# Editing a minibinder against FlhC

The target was the flagellar transcriptional regulator FlhC from Gallionella capsiferriformans.

Target sequence: MAIKTVLGEAQQIKIATDLIVLGARLQVLQEETSLSRERLLKLYKEVRGESPSKGMLPYSTDWFISWQPNIHSSLFMGIYQFMIKNAGVDGVHALISAYRLYLDQVQGIEGGEVVLSITRAWFLVRFFKAGMMQLITCRECSGKFVTHTNELHNNYVCGICHPPARAGKTNAKARLLAGHAE

Starting binder: SLEEKLEELISELSEDDAKEFKDIIESIKKIFGGKLPDVHVEVLVEFLEENKDDEKAVARALKILDTARNTQDKSLAAPFILLIKYFNWKKSN

Predicted complex (target, then binder):
């Protein structure tokens, strides 16, 4: 049960506003704040000028294993764990801070593609807490990347070190090498 | 050697960018135990060969490398360095 004070409510509104600005779906707002659904909908309209998107939420872990999503998810999750350990933030504040750093890196000055939404980042954190996914160390670069927890593999190499045949799509040599690494 | 080539390419940047690049790389080397793995040096060499005259690209790479330095953690710094390869590959394809 959240403590209801003026400052406490102001903090909840700040958190919700930050998440709305970052594009969070309504479920994220409902789970991460103590604000009512009615208040969240009003706040969302005030901040973005429209109602929240409706439709299926991304419940599957398999999306995070796909090549490009895995690269983005691994970067975000690495930042998130770093912030939990070293930056003195936790909970939703760690999510927001880690996602902002992720965006800063992938959008850059030129407005690069944002593959990982904050809603997917939020689900990823929940999958990690549930023990469904983990970071493992790439054998070649020593960077960490996201995998399913239940898959025991001794020969993990990340998708940047061994990309699939994505450039050209029909490159049989690159596909063969990626198949052996995956 | 790849490290000698990296130093040569860095020296071709503006004086300020070259200094910043060198300072950050030396700090990152300490994170990795005194030497960057060849895979990371290769990423940086390839990037500079293609982008040393593109001020925006160099600024982005420096920002990424600065973030990698500030992690002080080999496991997190490595993906930031490899992010440079990812973006360079996407720009070219």
């Amino acid at each position: 049960m959240a403590i209801k004070t003026v400052l406490g409510e102001a903090q909840q509104i700040k958190i919700a506003t930050d998440l709305i600005v970052l594009g969070a779906r309504l479920q994220v707002l409902q789970e991460e704040t103590s604000l009512s659904r009615e208040r969240l909908l009003k706040l969302y309209k005030e901040v973005r000028g429209e109602s929240p998107s409706k439709g299926m939420l991304p419940y599957s872990t398999d999306w995070f294993i796909s090549w490009q999503p895995n690269i983005h998810s691994s970067l975000f999750m690495g930042i998130y764990q770093f912030m939990i350990k070293n930056a003195g933030v936790d909970g939703v504040h760690a999510l927001i801070s880690a996602y902002r750093l992720y965006l800063d890196q992938v959008q850059g000055i030129e407005g690069g593609e944002v593959v990982l939404s904050i809603t997917r980042a939020w689900f990823l954190v929940r999958f990690f807490k549930a023990g469904m996914m983990q970071l493992i160390t790439c054998r070649e670069c020593s960077g960490k990347f996201v995998t399913h927890t239940n898959e025991l593999h001794n020969n993990y190499v990340c998708g940047i070190c061994h990309p699939p045949a994505r450039a050209g799509k029909t490159n049989a040599k690159a596909r063969l090498l990626a198949g052996h690494a995956e | 050697s790849l490290e000698e080539k990296l130093e040569e390419l860095i020296s071709e940047l503006s004086e300020d960018d070259a200094k910043e690049f060198k300072d950050i790389i030396e700090s990152i080397k300490k994170i990795f135990g005194g030497k960057l793995p060849d895979v990371h040096v290769e990423v940086l060499v390839e990037f500079l060969e293609e982008n040393k005259d593109d001020e925006k690209a160099v600024a982005r790479a420096l920002k990424i490398l600065d973030t990698a330095r500030n992690t002080q953690d080999k496991s997190l710094a490595a993906p930031f360095i490899l992010l440079i390869k990812y973006f360079n590959w996407k720009k070219s394809n």

All structures and binding effects here are a model's predictions, not measurements.

## 1. L83→F

Binder L83, in helix 5, rested against target L75. Predicted affinity following L83→F turned out about the same as for the starting design, which remained the reference (the best design so far). The ring also reached target I71, V106 and I109, but contacts with target I79 and W67 were lost elsewhere, perhaps cancelling the gain.

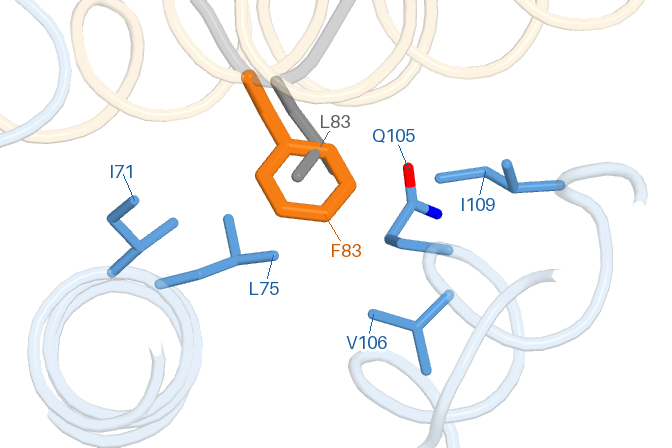
L83→F, with the old side chain gray, the new one orange, and target I71, L75, V106 and I109 blue. In every panel, a dashed line is a polar contact in that particular model; the text counts only contacts that most of the models share.

## 2. V39→F + K90→D + N93→Q

Binder V39 touched target C141, K90 formed a salt bridge with target E113, and N93 grazed target A167. Effect on the predicted hold: looser. The model could not place this mutant reliably. An aspartate facing E113 might be repelled, but no edit was isolated.

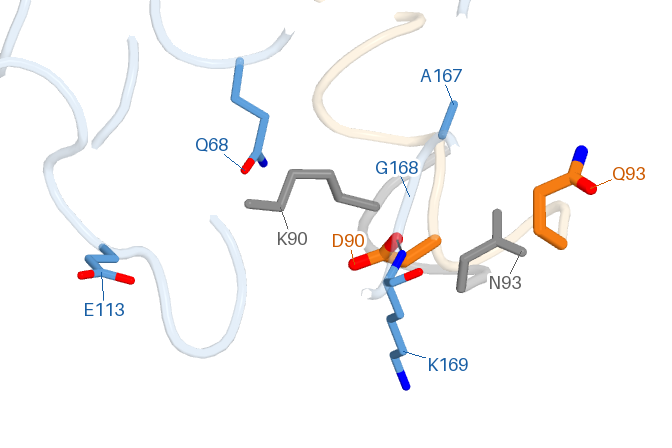
K90→D and N93→Q near target Q68, E113 and A167.

## 3. Q72→D

Binder Q72 sat in a loop without lasting target contact. The Q72→D edit compromised predicted affinity. Aspartate found no partner either, while contacts with target I79, Q105 and I160 gave way to others. An altered loop is possible, but the cause was unclear.

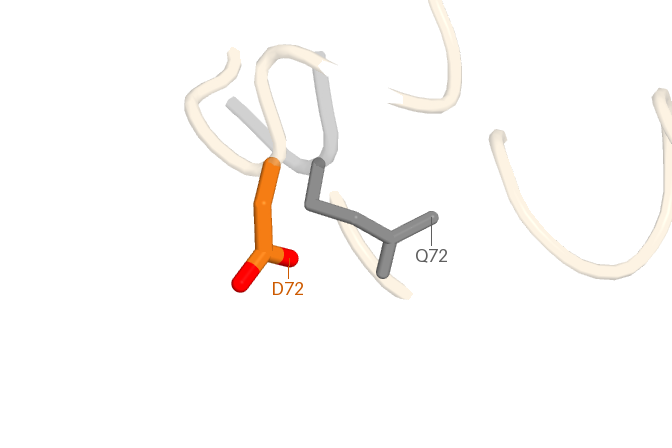
Q72→D, with no target residue close enough to draw.

## 4. E50→K

Binder E50, in helix 3, had no regular partner on the target. Once E50→K was in the sequence, expected affinity was essentially unchanged. Lysine also stayed out of contact, which probably explains why reversing the charge mattered little.

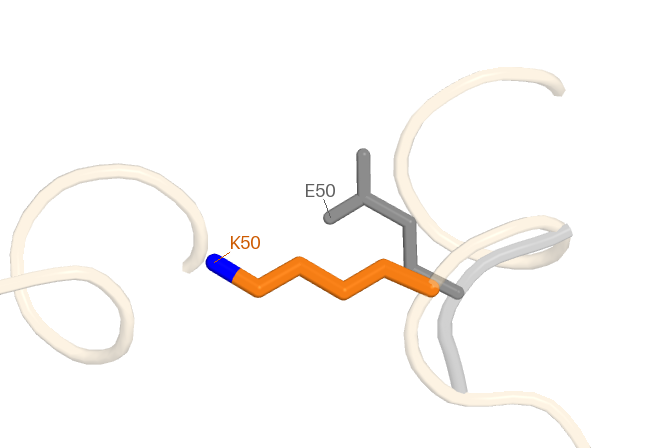
E50→K, with no target residue within drawing range.

## 5. R60→Q

Binder R60, in helix 4, brushed target G108. Per the model, R60→Q probably did little to affinity. Glutamine hydrogen-bonded to the target Q105 backbone and lay against target I109. However, binder D54 came near target E110, and those like charges may have offset the benefit.

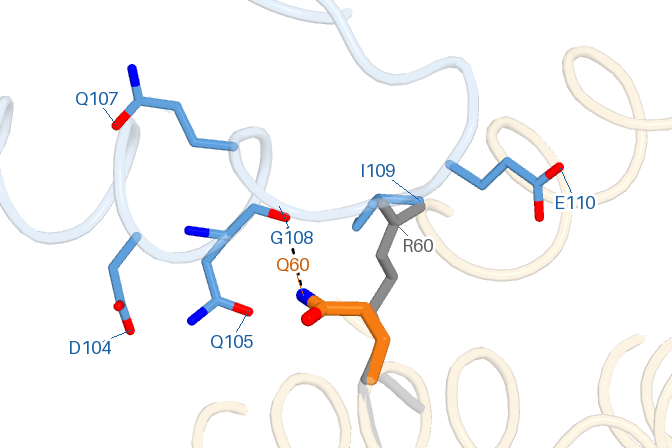
R60→Q beside target Q105, G108, I109 and E110.

## 6. F87→Q

Binder F87, in helix 5, leaned on target V106. This mutant registered no real predicted change from the reference. Glutamine met target I109 instead, suggesting that the position did not need an aromatic ring.

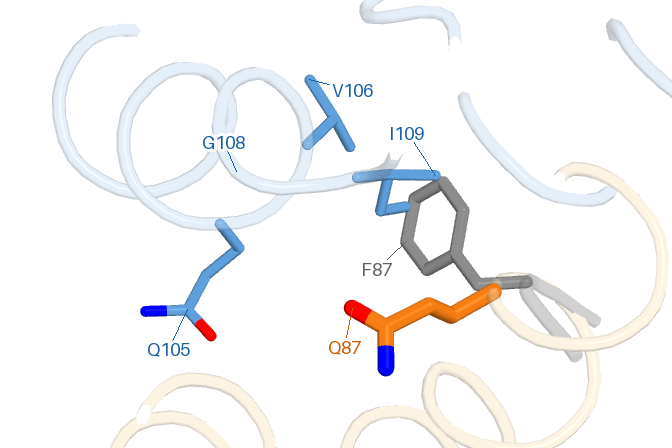
F87→Q near target V106 and I109.

## 7. T67→G + L76→F + P79→S

Binder T67 touched target L101 and hydrogen-bonded to target Q105, L76 covered target G78, I79 and F82, and P79 met target G143. Computed affinity following these edits turned out about level.

Glycine barely reached Q105, the phenylalanine traded target I79 for K144, and serine hydrogen-bonded to the target K144 backbone. Losses and gains may have balanced.

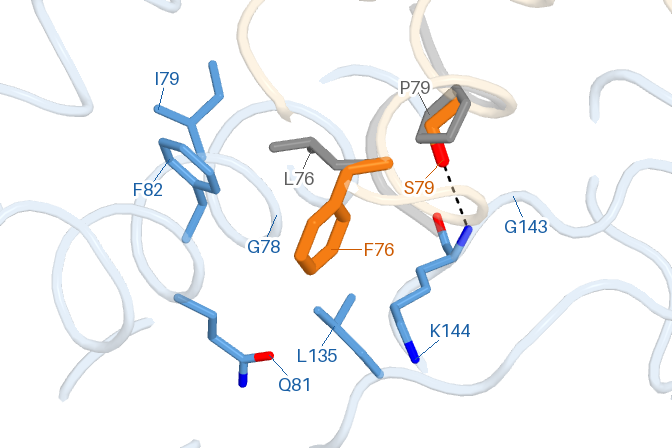
L76→F and P79→S with target G78, I79, F82, G143 and K144.

## 8. V39→H + T71→I + F87→Y

Binder V39 contacted target C141, T71 skimmed target F82, and F87 met target V106. Effect on the modelled hold: slightly tighter, making this mutant the reference.

Histidine kept the C141 contact, isoleucine settled against F82, and tyrosine only grazed target Q105 and V106. Binder W89 also gained target P163 and P164. A more hydrophobic side chain plausibly suited the F82 ring, though the credit could not be divided among the edits.

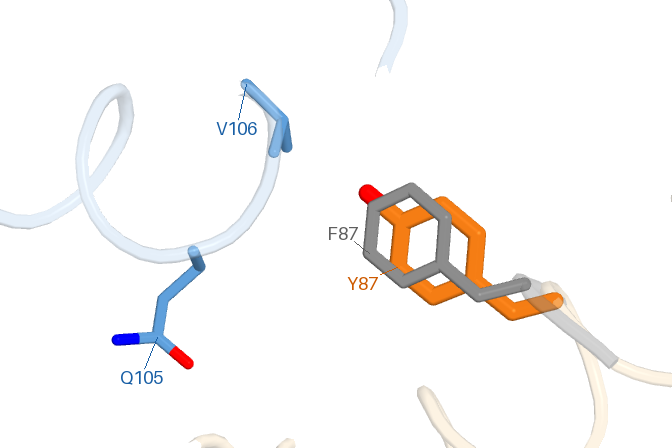
F87→Y beside target Q105 and V106.

## 9. D73→T + S92→D + N93→Y

Binder D73 lay against target F82, the S92 backbone hydrogen-bonded to target K169, and N93 touched target R166. The edits severely compromised predicted affinity. No dependable bound arrangement emerged, so contacts could not show whether the loop edit or the C-terminal pair was responsible.

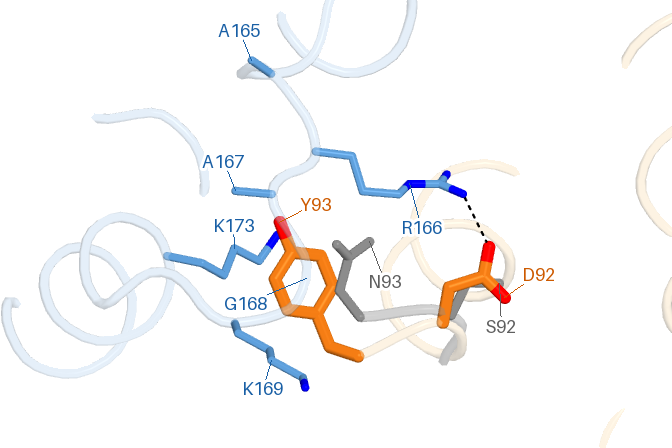
S92→D and N93→Y near target R166, A167 and K169.

## 10. Y87→L

Binder Y87 made only glancing contact with target Q105 and V106. With Y87→L in the sequence, expected affinity stayed about the same. Leucine reached target I109, as glutamine had, again pointing to a tolerant position.

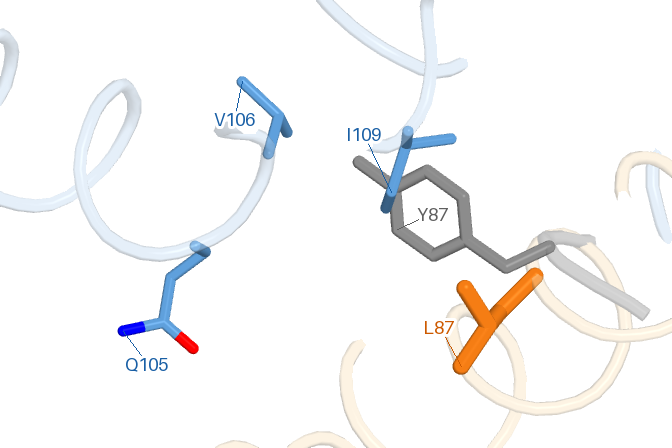
Y87→L with target Q105, V106 and I109.

## 11. D73→L

Binder D73, in the loop between helices 4 and 5, touched target F82. Per the model, D73→L probably lowered affinity a great deal, and the binder could no longer be placed with confidence.

Leucine might seem a natural partner for an aromatic ring, yet both mutants lacking D73 fared very badly. Aspartate often stabilizes turns and helix starts, so its role may have been to organize the binder itself.

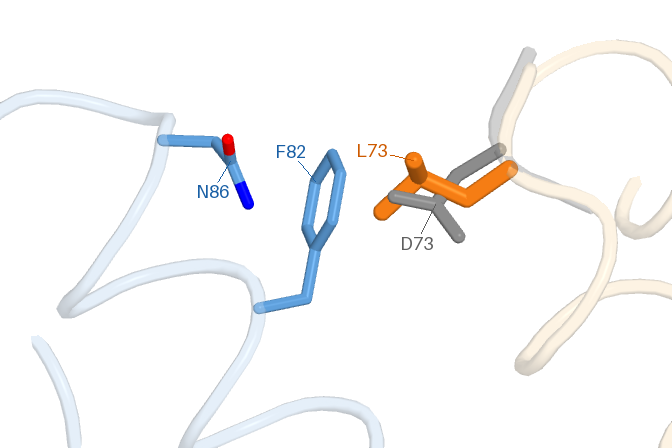
D73→L near target F82 and N86.

## 12. S92→A

Binder S92, at the end of helix 5, hydrogen-bonded through its backbone to target K169. The prediction for S92→A amounted to no change from the reference. Alanine kept that bond and added contact with K169, so the hydroxyl appeared dispensable.

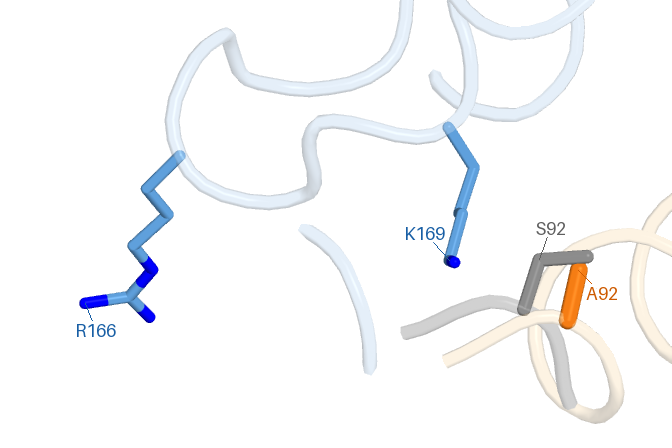
S92→A beside target R166 and K169.

## 13. S75→A + L82→M + L83→F

In binder helix 5, S75 had no persistent contact, L82 touched target C141 and I160, and L83 touched target L75. Predicted affinity following these edits turned out far higher, and the mutant became the reference.

Alanine brushed target S142 and G143, methionine kept the leucine's partners, and phenylalanine spread across target I71, L75, V106 and I109. Fuller hydrophobic packing and alanine's preference for helices may both have helped. L83→F alone had made the same contacts in the starting design without benefit, so the gain probably required its companions or the newer background.

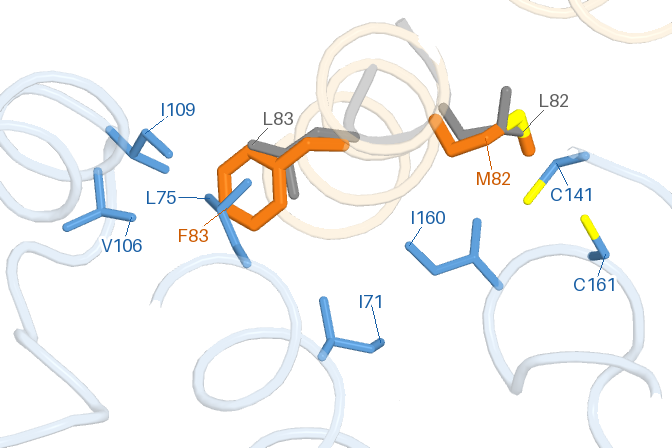
L82→M and L83→F with target I71, L75, V106, I109, C141 and I160.

## 14. F80→L

Binder F80, in helix 5, pressed on target L75, I79 and Q105. Effect on the computed hold: tighter, so F80→L joined the reference. Leucine kept L75 and Q105 but gave up I79. Losing a contact does not explain an improvement, although a smaller side chain may have fitted more comfortably one turn from binder F83.

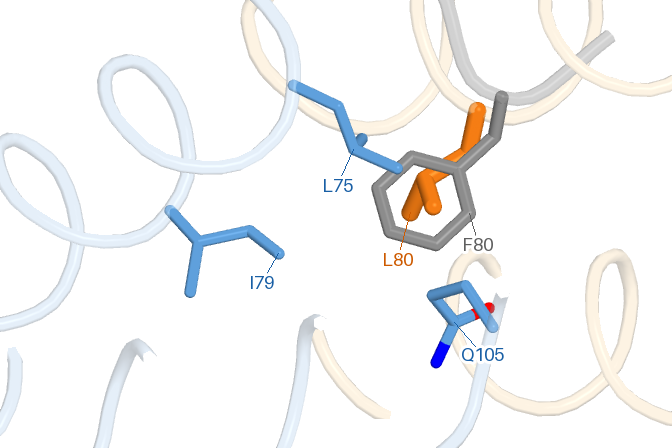
F80→L against target L75, I79 and Q105.

## 15. K90→H

Binder K90 now lay on target W67 and hydrogen-bonded to target Q68. The K90→H edit compromised modelled affinity. Histidine kept the Q68 bond but exchanged W67 for target I109. The shorter, stiffer and mostly neutral ring may have suited this spot less well.

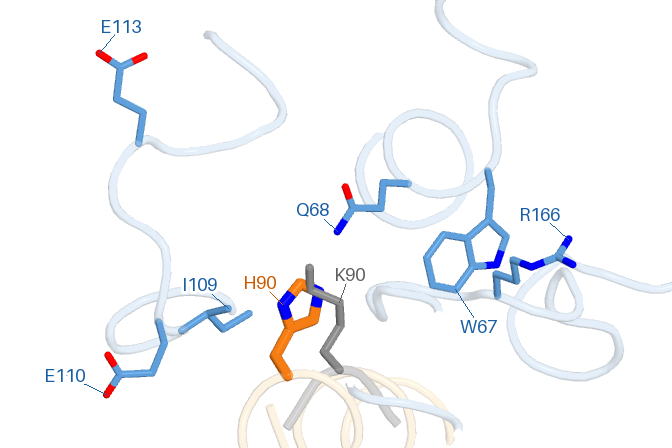
K90→H near target W67, Q68, I109 and E113.

## 16. N93→M

The binder's terminal N93 touched target R166 and bonded to it through the backbone. Once N93→M was in place, predicted affinity hardly moved. Methionine held no stable contact, suggesting that the terminal interaction was minor or that new contacts with target I109 and E110 elsewhere compensated.

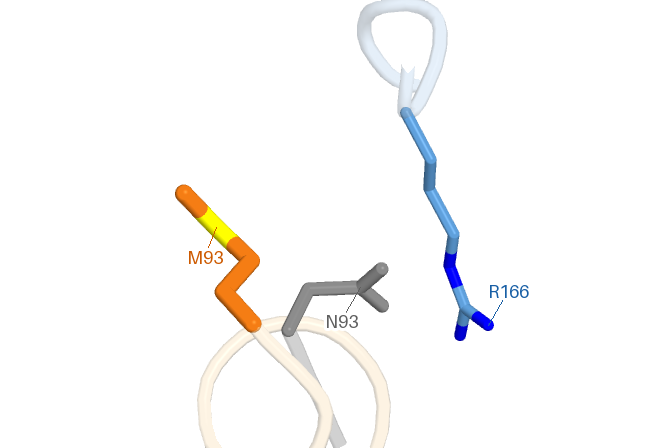
N93→M beside target R166.

## 17. P79→N

Binder P79, in helix 5, no longer had a consistent target contact. Per the model, P79→N probably boosted affinity, and this mutant became the reference.

Asparagine lay against target G143 and hydrogen-bonded to the target K144 backbone. A small polar side chain seemed to suit this strand, and removing proline may also have eased the helix. Serine had made a similar bond in mutant 7, where the accompanying edits could have masked a benefit.

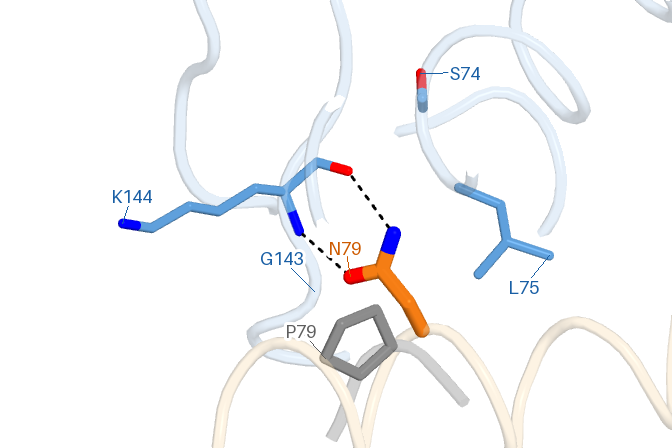
P79→N with target S74, L75, G143 and K144.

## 18. S11→D + R60→Q + K90→I

Binder S11 lay outside the interface, R60 hydrogen-bonded to the target Q105 backbone, and K90 bonded to target Q68. The computed result was no appreciable change from the reference.

Aspartate stayed out of contact. Glutamine bonded to the backbone of target D104 and Q105 and touched target G108 and I109, while isoleucine lost the Q68 bond. Gains along helix 4 may have covered that loss.

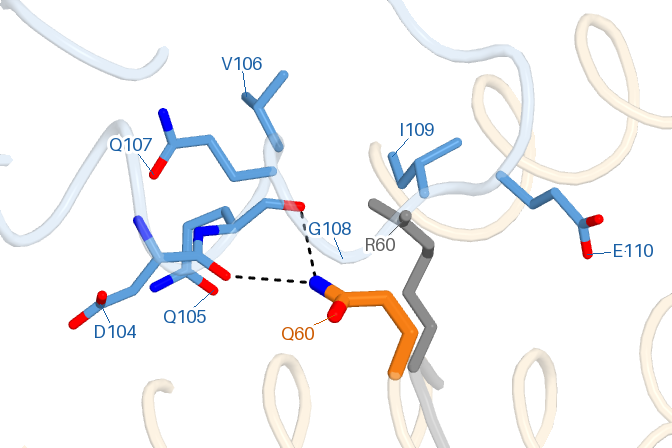
R60→Q near target D104, Q105, G108 and I109.

## 19. T67→G

Binder T67, in helix 4, sat against target L101 and Q105 and hydrogen-bonded to the latter. T67→G came out as a slight predicted regression from the reference. Glycine kept none of these contacts, a modest cost that the other edits in mutant 7 may have hidden.

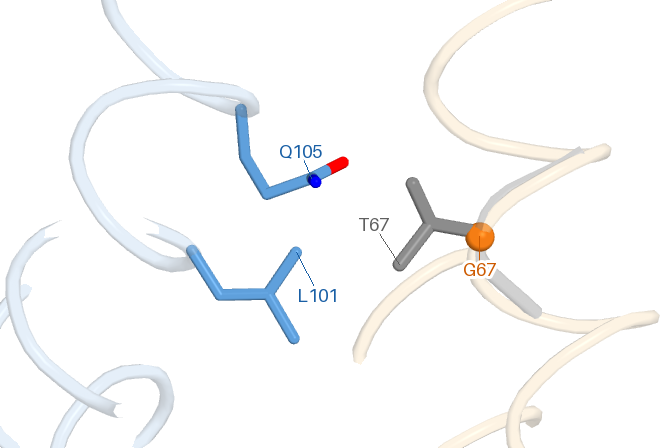
T67→G beside target L101 and Q105.

## The resulting design

Mutant 17 was the best overall, with predicted binding far better than the start and a confidently modelled interface. It carried V39→H + T71→I + S75→A + P79→N + F80→L + L82→M + L83→F + F87→Y.

Final sequence: SLEEKLEELISELSEDDAKEFKDIIESIKKIFGGKLPDHHVEVLVEFLEENKDDEKAVARALKILDTARNIQDKALAANLIMFIKYYNWKKSN

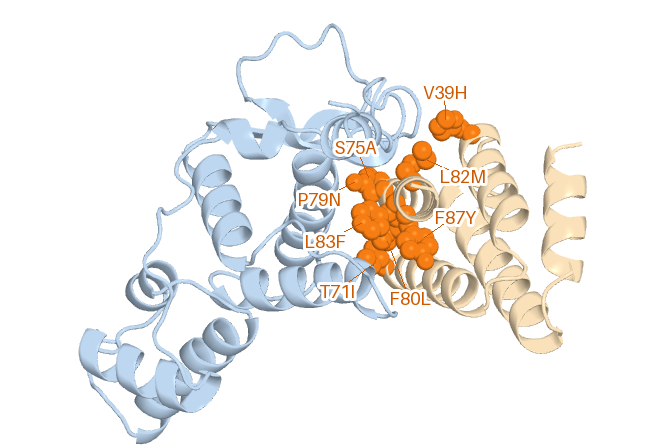
The final complex, with the target pale blue, the binder pale orange, and side chains that differ from the start as orange spheres.

## What FlhC wanted from a binder

The predictions favored a largely hydrophobic face on binder helix 5: L76 on target G78, I79 and F82, leucine rather than phenylalanine at 80 against target L75, and F83 among target I71, H72, L75 and V106. F83 paid off only in a mutant that also brought A75 and M82, the latter lying on target C141 and I160. Binder Y86 and W89 covered target W67 but were never varied.

Around that face, they favored hydrogen-bonding side chains: asparagine at 79 for the target K144 backbone, threonine at 67 for target Q105, and lysine at 90 for target Q68. Binder H39 on target C141 and binder I71 on target F82 belonged to a slight joint gain. Positions 50, 60, 87, 92 and 93 tolerated the single edits tried.

They argued most strongly against replacing binder D73, plainly against aspartate at 72 and histidine at 90, and mildly against glycine at 67.